Biochemist: The target is an SmtB-like transcriptional repressor from Acholeplasmataceae: MACKENCNCTLFHKDVIDKVENKMKDDKTYIEISELLKVMSDLTRIKMLEAISEDELCVCDLGHVLGITKSAVSHQLKTLKKYNLVSSNRIGKMVYYKLKNKAIIDLIHASYKELRG

The starting binder is a nanobody, numbered sequentially along its chain: QVQLVESGGGSVQPGESLRLSCQASGRIFSDMSMAWYRQAPGKQRELVARIFRYGRGAYGDSAWGRFTISRDNTRNTVYLQMTSLNVEDTAVYYCNGRPWDEEGLGGDVNYWGRGTQVTVSS

Modelled complex:
Amino acid sequence: MACKENCNCTLFHKDVIDKVENKMKDDKTYIEISELLKVMSDLTRIKMLEAISEDELCVCDLGHVLGITKSAVSHQLKTLKKYNLVSSNRIGKMVYYKLKNKAIIDLIHASYKELRG
Amino acid sequence: QVQLVESGGGSVQPGESLRLSCQASGRIFSDMSMAWYRQAPGKQRELVARIFRYGRGAYGDSAWGRFTISRDNTRNTVYLQMTSLNVEDTAVYYCNGRPWDEEGLGGDVNYWGRGTQVTVSS
């Protein structure tokens, strides 16, 4: 596309382009990565994930830690559950949330390292 | 590896109290979420109470208002103080330990004790 007759790129490194194209994933994969990163781009959700990485927490705990209402916490947890980042467990009348896997916290910590480095 | 040993079970009359203990060995106890479960004959094992790493307790419906879970990290021990016992509390009580998963997998690993019998009868 970029090297059509109008861009005047007659000698391109075809071998390099072929290698790169062969390593690219399908569009569905990149769409899924993009959606995950959009979930991660929210300040409240990043802080919430960090808090849950330390222990299992209920809505009241998260409201206190984050300084927001229970309604706002519940809304954010619904999003995190939709993307399989957290799971919930009911104990008595309370629901507690935990991370489903470490990968998301590793991403946050890698971002810390990049920003501080 | 973690080993859990329960004690303190026994036979009591309705309205009496018991204190169960569970001593853990192995992994660092302070990094574990600890719990008591119970299983009555013919019933599924149910969560009675859980105590999280930083000491917060959570109680199942059967325990609410009557039981208290606590931990002593210096003795590697979790306790269940049971009061106002009734016949429906008759069960084998199991200690459970769930390490906080340092690998980030959300803690599917569980350690179980062998159980201690609690019998409430008039």

Where does it sit?

Structural biologist: Its CDR2 and CDR3 meet the target's acidic Glu54–Asp55–Glu56 stretch, strand residues Ile91 and Tyr96, and the segment from Lys98 onward. All structures and binding outcomes here are computed, with no measurements behind them.

Biochemist: In CDR2, Tyr54 rests against target Asp55. Which way does predicted binding move with leucine in its place?

Structural biologist: Upward, so we keep it. Leu54 packs against target Glu54 and Asp55, and its backbone hydrogen-bonds to Asp55. The smaller side chain may let the loop settle closer.

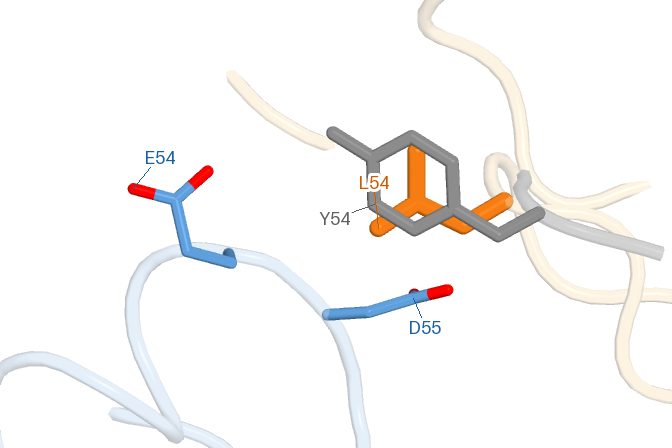
Leucine in place of Tyr54 beside target Glu54 and Asp55, with old side chains gray, new ones orange and target residues blue. Each close-up shows one of several predicted models, with close polar atoms joined by dashes; some don't hold up in repeat predictions, and the text doesn't count them.

Biochemist: Binder Met32 in CDR1 has no steady contact, while Arg53 makes a salt bridge with target Glu54 and hydrogen-bonds to its backbone. How would you classify phenylalanine in place of Met32 plus lysine in place of Arg53?

Structural biologist: Enhancing, by prediction, and both carry forward. Phe32 stays off the target. Lys53 loses the salt bridge but keeps the hydrogen bond, and its own backbone bonds to target Asp55. Neither mutation can be credited separately.

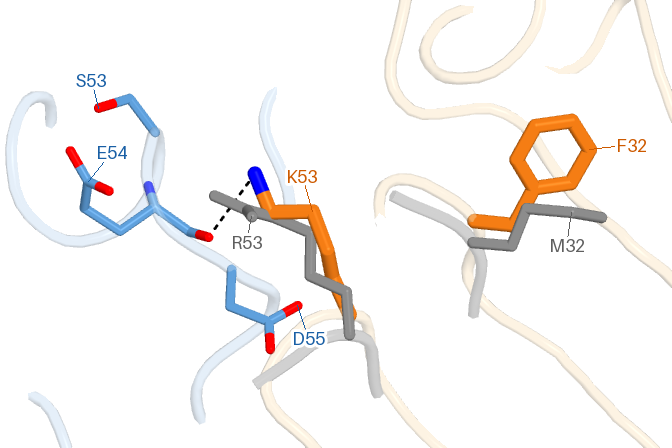
Lysine in place of Arg53 and phenylalanine in place of Met32, with target Ser53, Glu54 and Asp55.

Biochemist: Pro99 in CDR3 has no lasting contact. If I put glycine there, does predicted binding go down?

Structural biologist: No, it rises sharply, making this the best design so far. Gly99 makes no steady contact either, but neighboring Trp100 leaves target Ser53 and gains Leu99. Removing proline's backbone constraint probably lets the loop reseat the tryptophan.

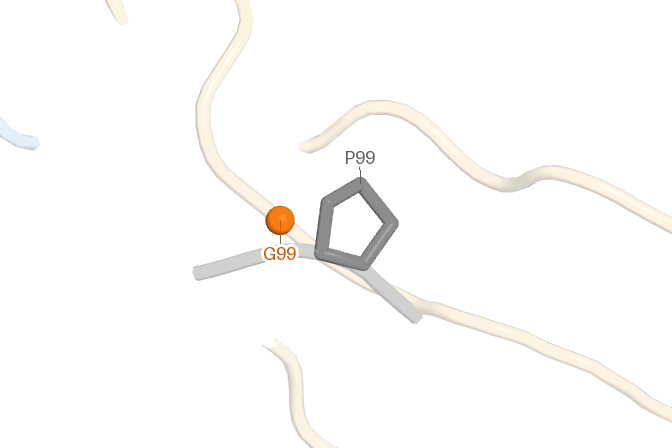
Glycine in place of Pro99, with no target residue near enough to draw.

Biochemist: Phe52 in CDR2 lies against target Glu56 and Tyr96. Where does valine in its place take predicted binding?

Structural biologist: Steeply downward, with no reliable pose. Valine is probably too short to fill the ring's space.

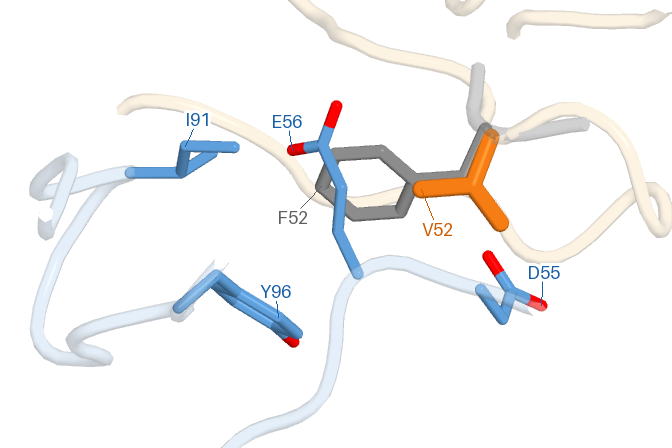
Valine in place of Phe52, with target Asp55, Glu56, Ile91 and Tyr96.

Biochemist: Binder Trp100 covers target Leu99 through Lys102, plus Ile105. Is leucine in its place, with histidine in place of Phe52, enhancing, neutral or detrimental?

Structural biologist: Strongly detrimental in the prediction, and the binder's placement becomes uncertain. Both mutations shrink a broad aromatic surface, and either could be responsible.

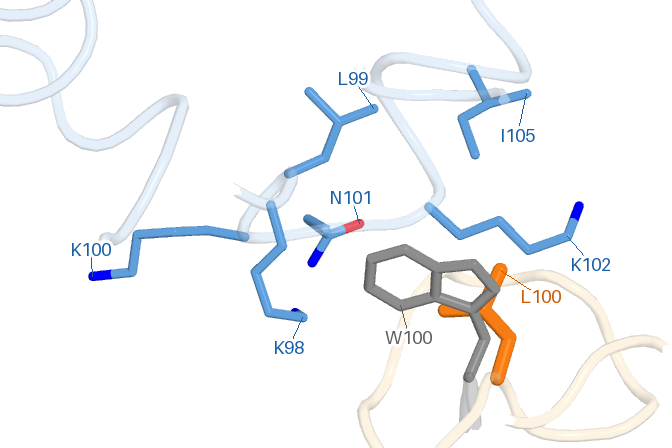
Leucine in place of Trp100, overlaid on the earlier design's pose, with target Lys98 through Lys102 and Ile105.

Biochemist: Arg50 in CDR2 leans on target Ile91. Does tyrosine in its place lower predicted binding?

Structural biologist: Yes, greatly. Tyr50 still touches Ile91 and hydrogen-bonds to target Glu56, but binder Arg98 loses its salt bridge to that glutamate. The new bond seems a poor trade.

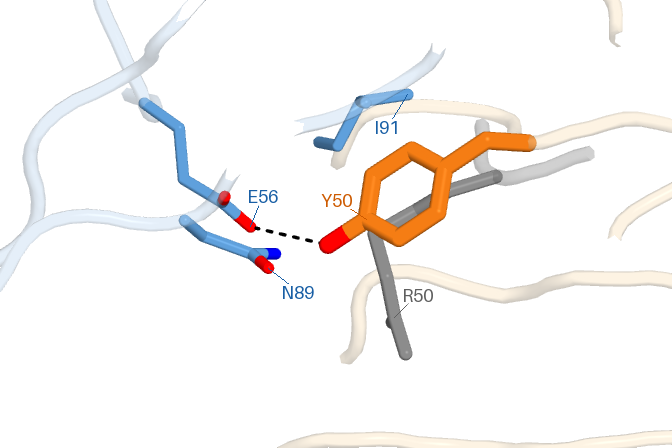
Tyrosine in place of Arg50, with target Glu56, Asn89 and Ile91.

Biochemist: Gly107 in CDR3 grazes target Lys100 and Asn101. Which way does threonine in its place move things?

Structural biologist: Nowhere much; predicted binding stays flat, so glycine remains. Threonine only brushes the same pair, suggesting spare room.

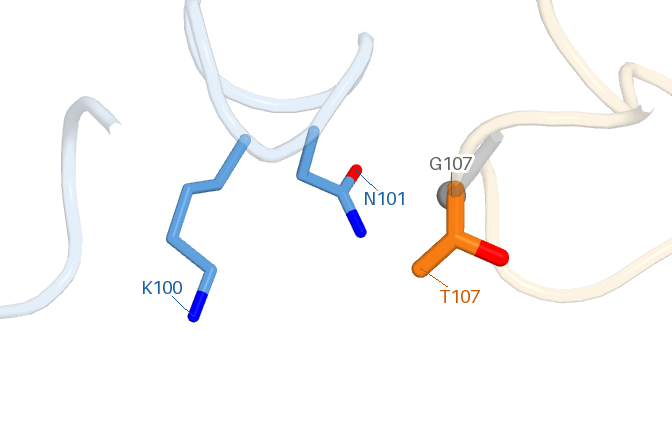
Threonine in place of Gly107, near target Lys100 and Asn101.

Biochemist: The backbone of binder Leu105 hydrogen-bonds to target Asn101. How would you class asparagine in place of Leu105?

Structural biologist: Neutral for predicted affinity, so leucine stays. The bond persists, presumably because it needs no particular side chain.

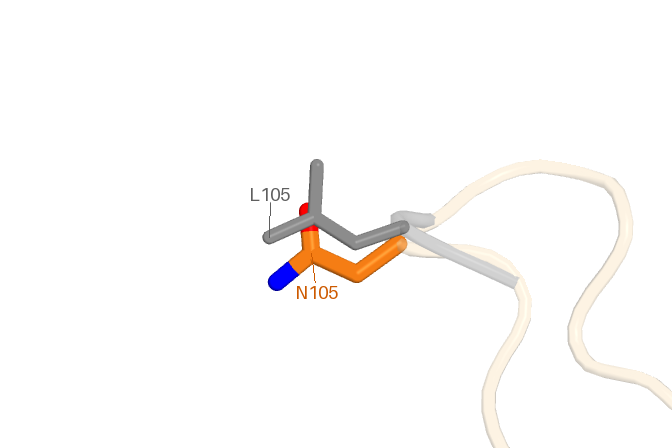
Asparagine in place of Leu105, with no target residue within drawing range.

Biochemist: Binder Gly106 pairs backbone to backbone with target Lys102. With valine in its place and leucine in place of Phe52, the ring against target Tyr96, does predicted binding drop?

Structural biologist: Yes, heavily, and no dependable pose emerges. Leucine lacks the flat ring, and valine may distort the backbone pairing, but this trial cannot separate them.

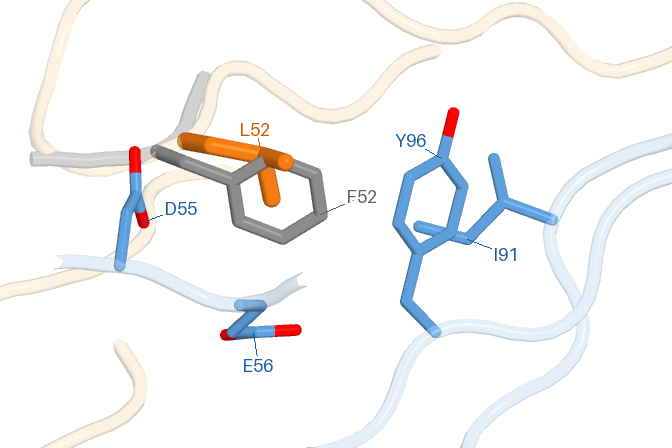
Leucine in place of Phe52, with target Asp55, Glu56, Ile91 and Tyr96.

Biochemist: Binder Lys53 now bonds to the backbone of target Ser53, and both bonds to and packs on Asp55. Where do we go with tyrosine in its place, plus glutamate in place of Leu105, the partner of target Asn101?

Structural biologist: Far down in predicted binding. Both keep their backbone bonds, but the Ser53 bond disappears and binder Trp100 loses target Ile105. Losing a positive charge and adding a negative one may both be costly near an acidic patch.

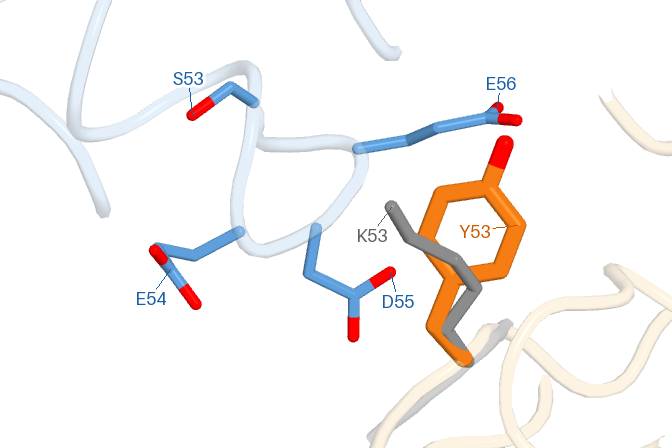
Tyrosine in place of Lys53, with target Ser53 through Glu56.

Biochemist: In CDR2, Gly55 skims target Asp55, while Arg56 forms a salt bridge with target Asp61 and packs on Tyr96. Classify alanine in place of Gly55 together with aspartate in place of Arg56.

Structural biologist: Severely detrimental as modelled, without a trustworthy pose. Aspartate probably repels Asp61, though alanine's share is unknown.

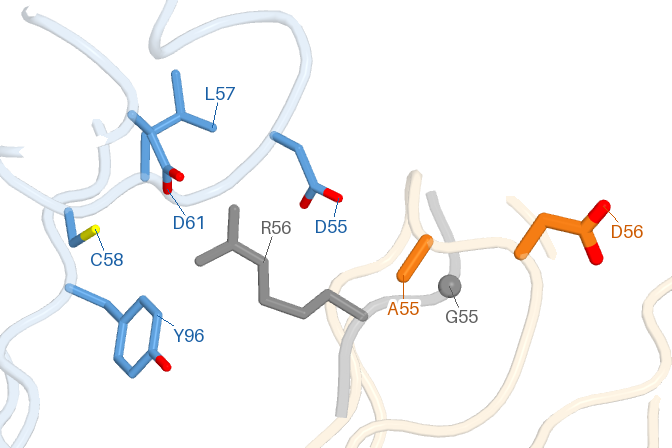
Aspartate in place of Arg56 and alanine in place of Gly55, overlaid on the earlier design's pose, with target Asp55, Leu57, Cys58, Asp61 and Tyr96.

Biochemist: Does leucine in place of Arg56, on its own, reduce predicted binding?

Structural biologist: Yes, it drops. The salt bridge is gone and leucine hardly reaches target Tyr96, so arginine's charge and length both appear useful.

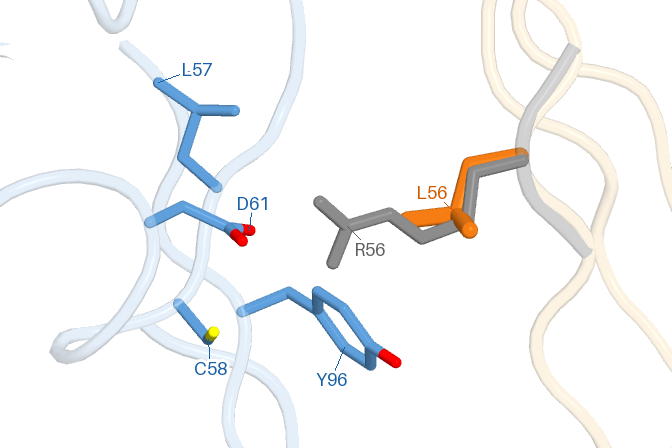
Leucine in place of Arg56, with target Leu57, Cys58, Asp61 and Tyr96.

Biochemist: Arg98 in CDR3 pairs with target Glu56 but also lies against the like-charged target Lys98. Which direction with tyrosine in its place?

Structural biologist: Downward, the prediction says. Tyrosine hydrogen-bonds to the lysine, but the salt bridge goes, as does binder Leu105's bond to target Asn101. Those losses apparently outweigh any relief from repulsion.

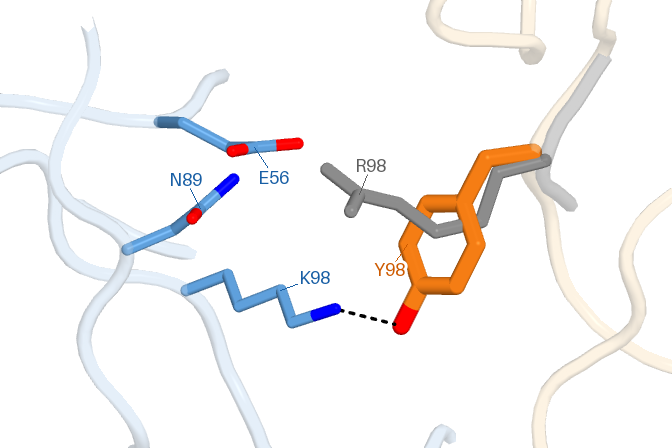
Tyrosine in place of Arg98, with target Glu56, Asn89 and Lys98.

Biochemist: Binder Leu54 packs on and bonds to target Asp55. How would you rate restoring tyrosine in its place?

Structural biologist: Detrimental to predicted affinity. Tyrosine keeps those contacts and adds a hydrogen bond to target Glu54, while binder Lys53 stops packing on Asp55. The contacts don't clearly explain it, but leucine comes out ahead in both settings.

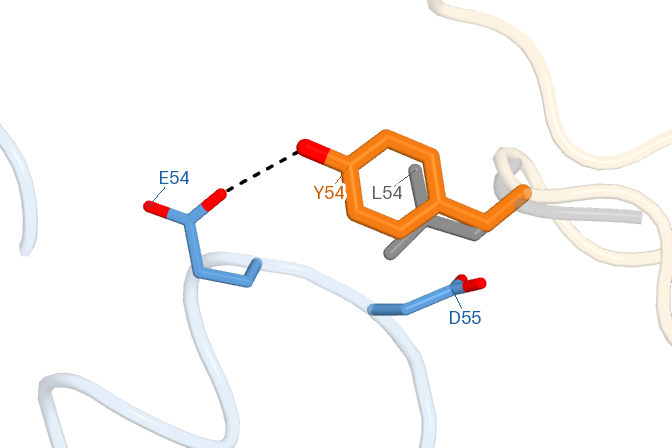
Tyrosine in place of Leu54, with target Glu54 and Asp55.

Biochemist: Back at the rim, by target Lys100 and Asn101, does serine in place of Gly107 cost predicted binding?

Structural biologist: No, it holds steady, and glycine stays. Like threonine, serine makes only glancing contact.

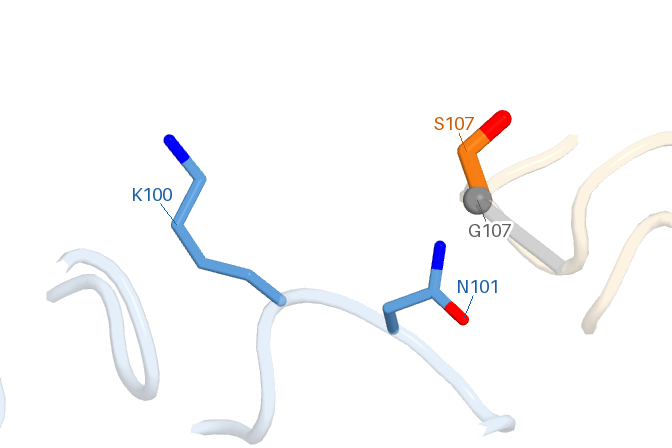
Serine in place of Gly107, near target Lys100 and Asn101.

Biochemist: And which way with histidine in place of Gly55, which just skims target Asp55?

Structural biologist: Predicted binding is about level, so we don't adopt it. Histidine scarcely meets the target. That tolerance suggests aspartate, more than alanine, caused the earlier pair's loss.

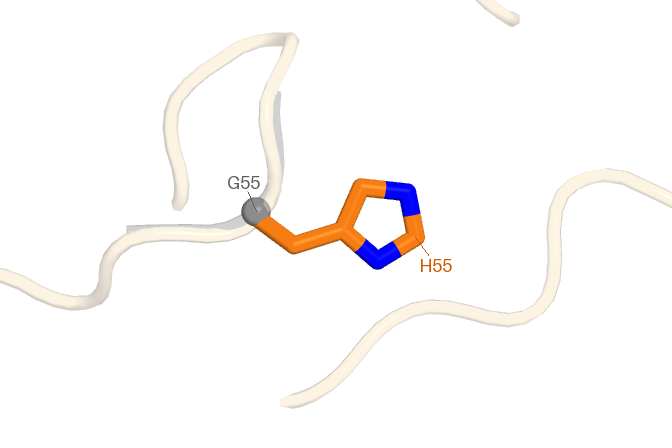
Histidine in place of Gly55, with no target residue close enough to show.

Biochemist: Ala58 in CDR2 sits against target Ile91 and Tyr96. What is the effect of isoleucine in its place?

Structural biologist: A large predicted loss. Isoleucine touches both, but the binder's framework Leu47 loses Ile91. The extra bulk probably wedges the surfaces apart.

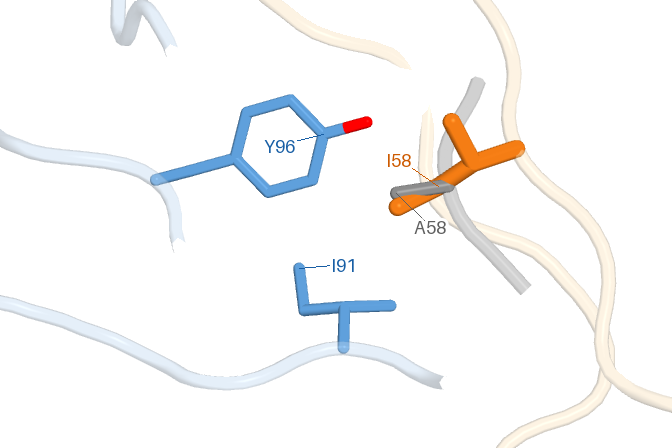
Isoleucine in place of Ala58, with target Ile91 and Tyr96.

Biochemist: So which design is best overall?

Structural biologist: The one carrying Phe32, Lys53, Leu54 and Gly99, with a confidently modelled interface and far better predicted binding than the start: QVQLVESGGGSVQPGESLRLSCQASGRIFSDFSMAWYRQAPGKQRELVARIFKLGRGAYGDSAWGRFTISRDNTRNTVYLQMTSLNVEDTAVYYCNGRGWDEEGLGGDVNYWGRGTQVTVSS

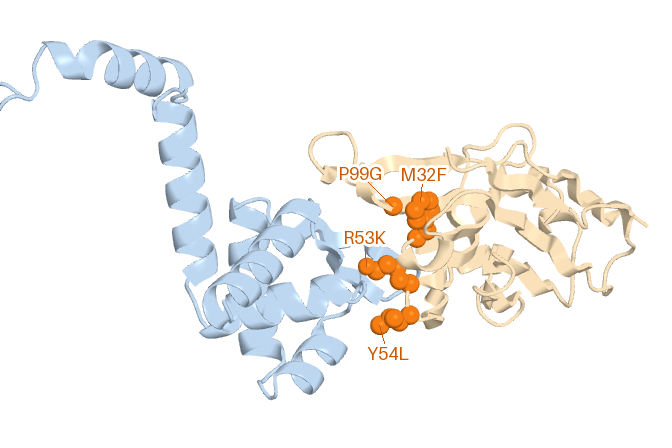
The final complex, with the target pale blue, the binder pale orange and side chains that differ from the start as orange spheres.

Biochemist: What does this target want from a binder?

Structural biologist: The predictions favor a close fit around target Ile91 and Tyr96, with the binder supplying aromatic Phe52, small Ala58, Leu47 and Arg50. They favor positive charges facing the acidic residues: binder Arg56 for Asp61, Arg98 for Glu56, and Lys53, alongside Leu54, near Asp55. In CDR3, flexible Gly99 seems to help Trp100 lie across the target's Leu99–Ile105 segment, with backbone bonds from binder positions 105 and 106, although Trp100 and Gly106 are never changed alone.

Binder positions 55, 105 and 107 tolerate the single mutations tried, without gain. The predictions argue against shrinking Phe52, enlarging Ala58, restoring Pro99, or trading away the Arg56 and Arg98 salt bridges, even for a new hydrogen bond.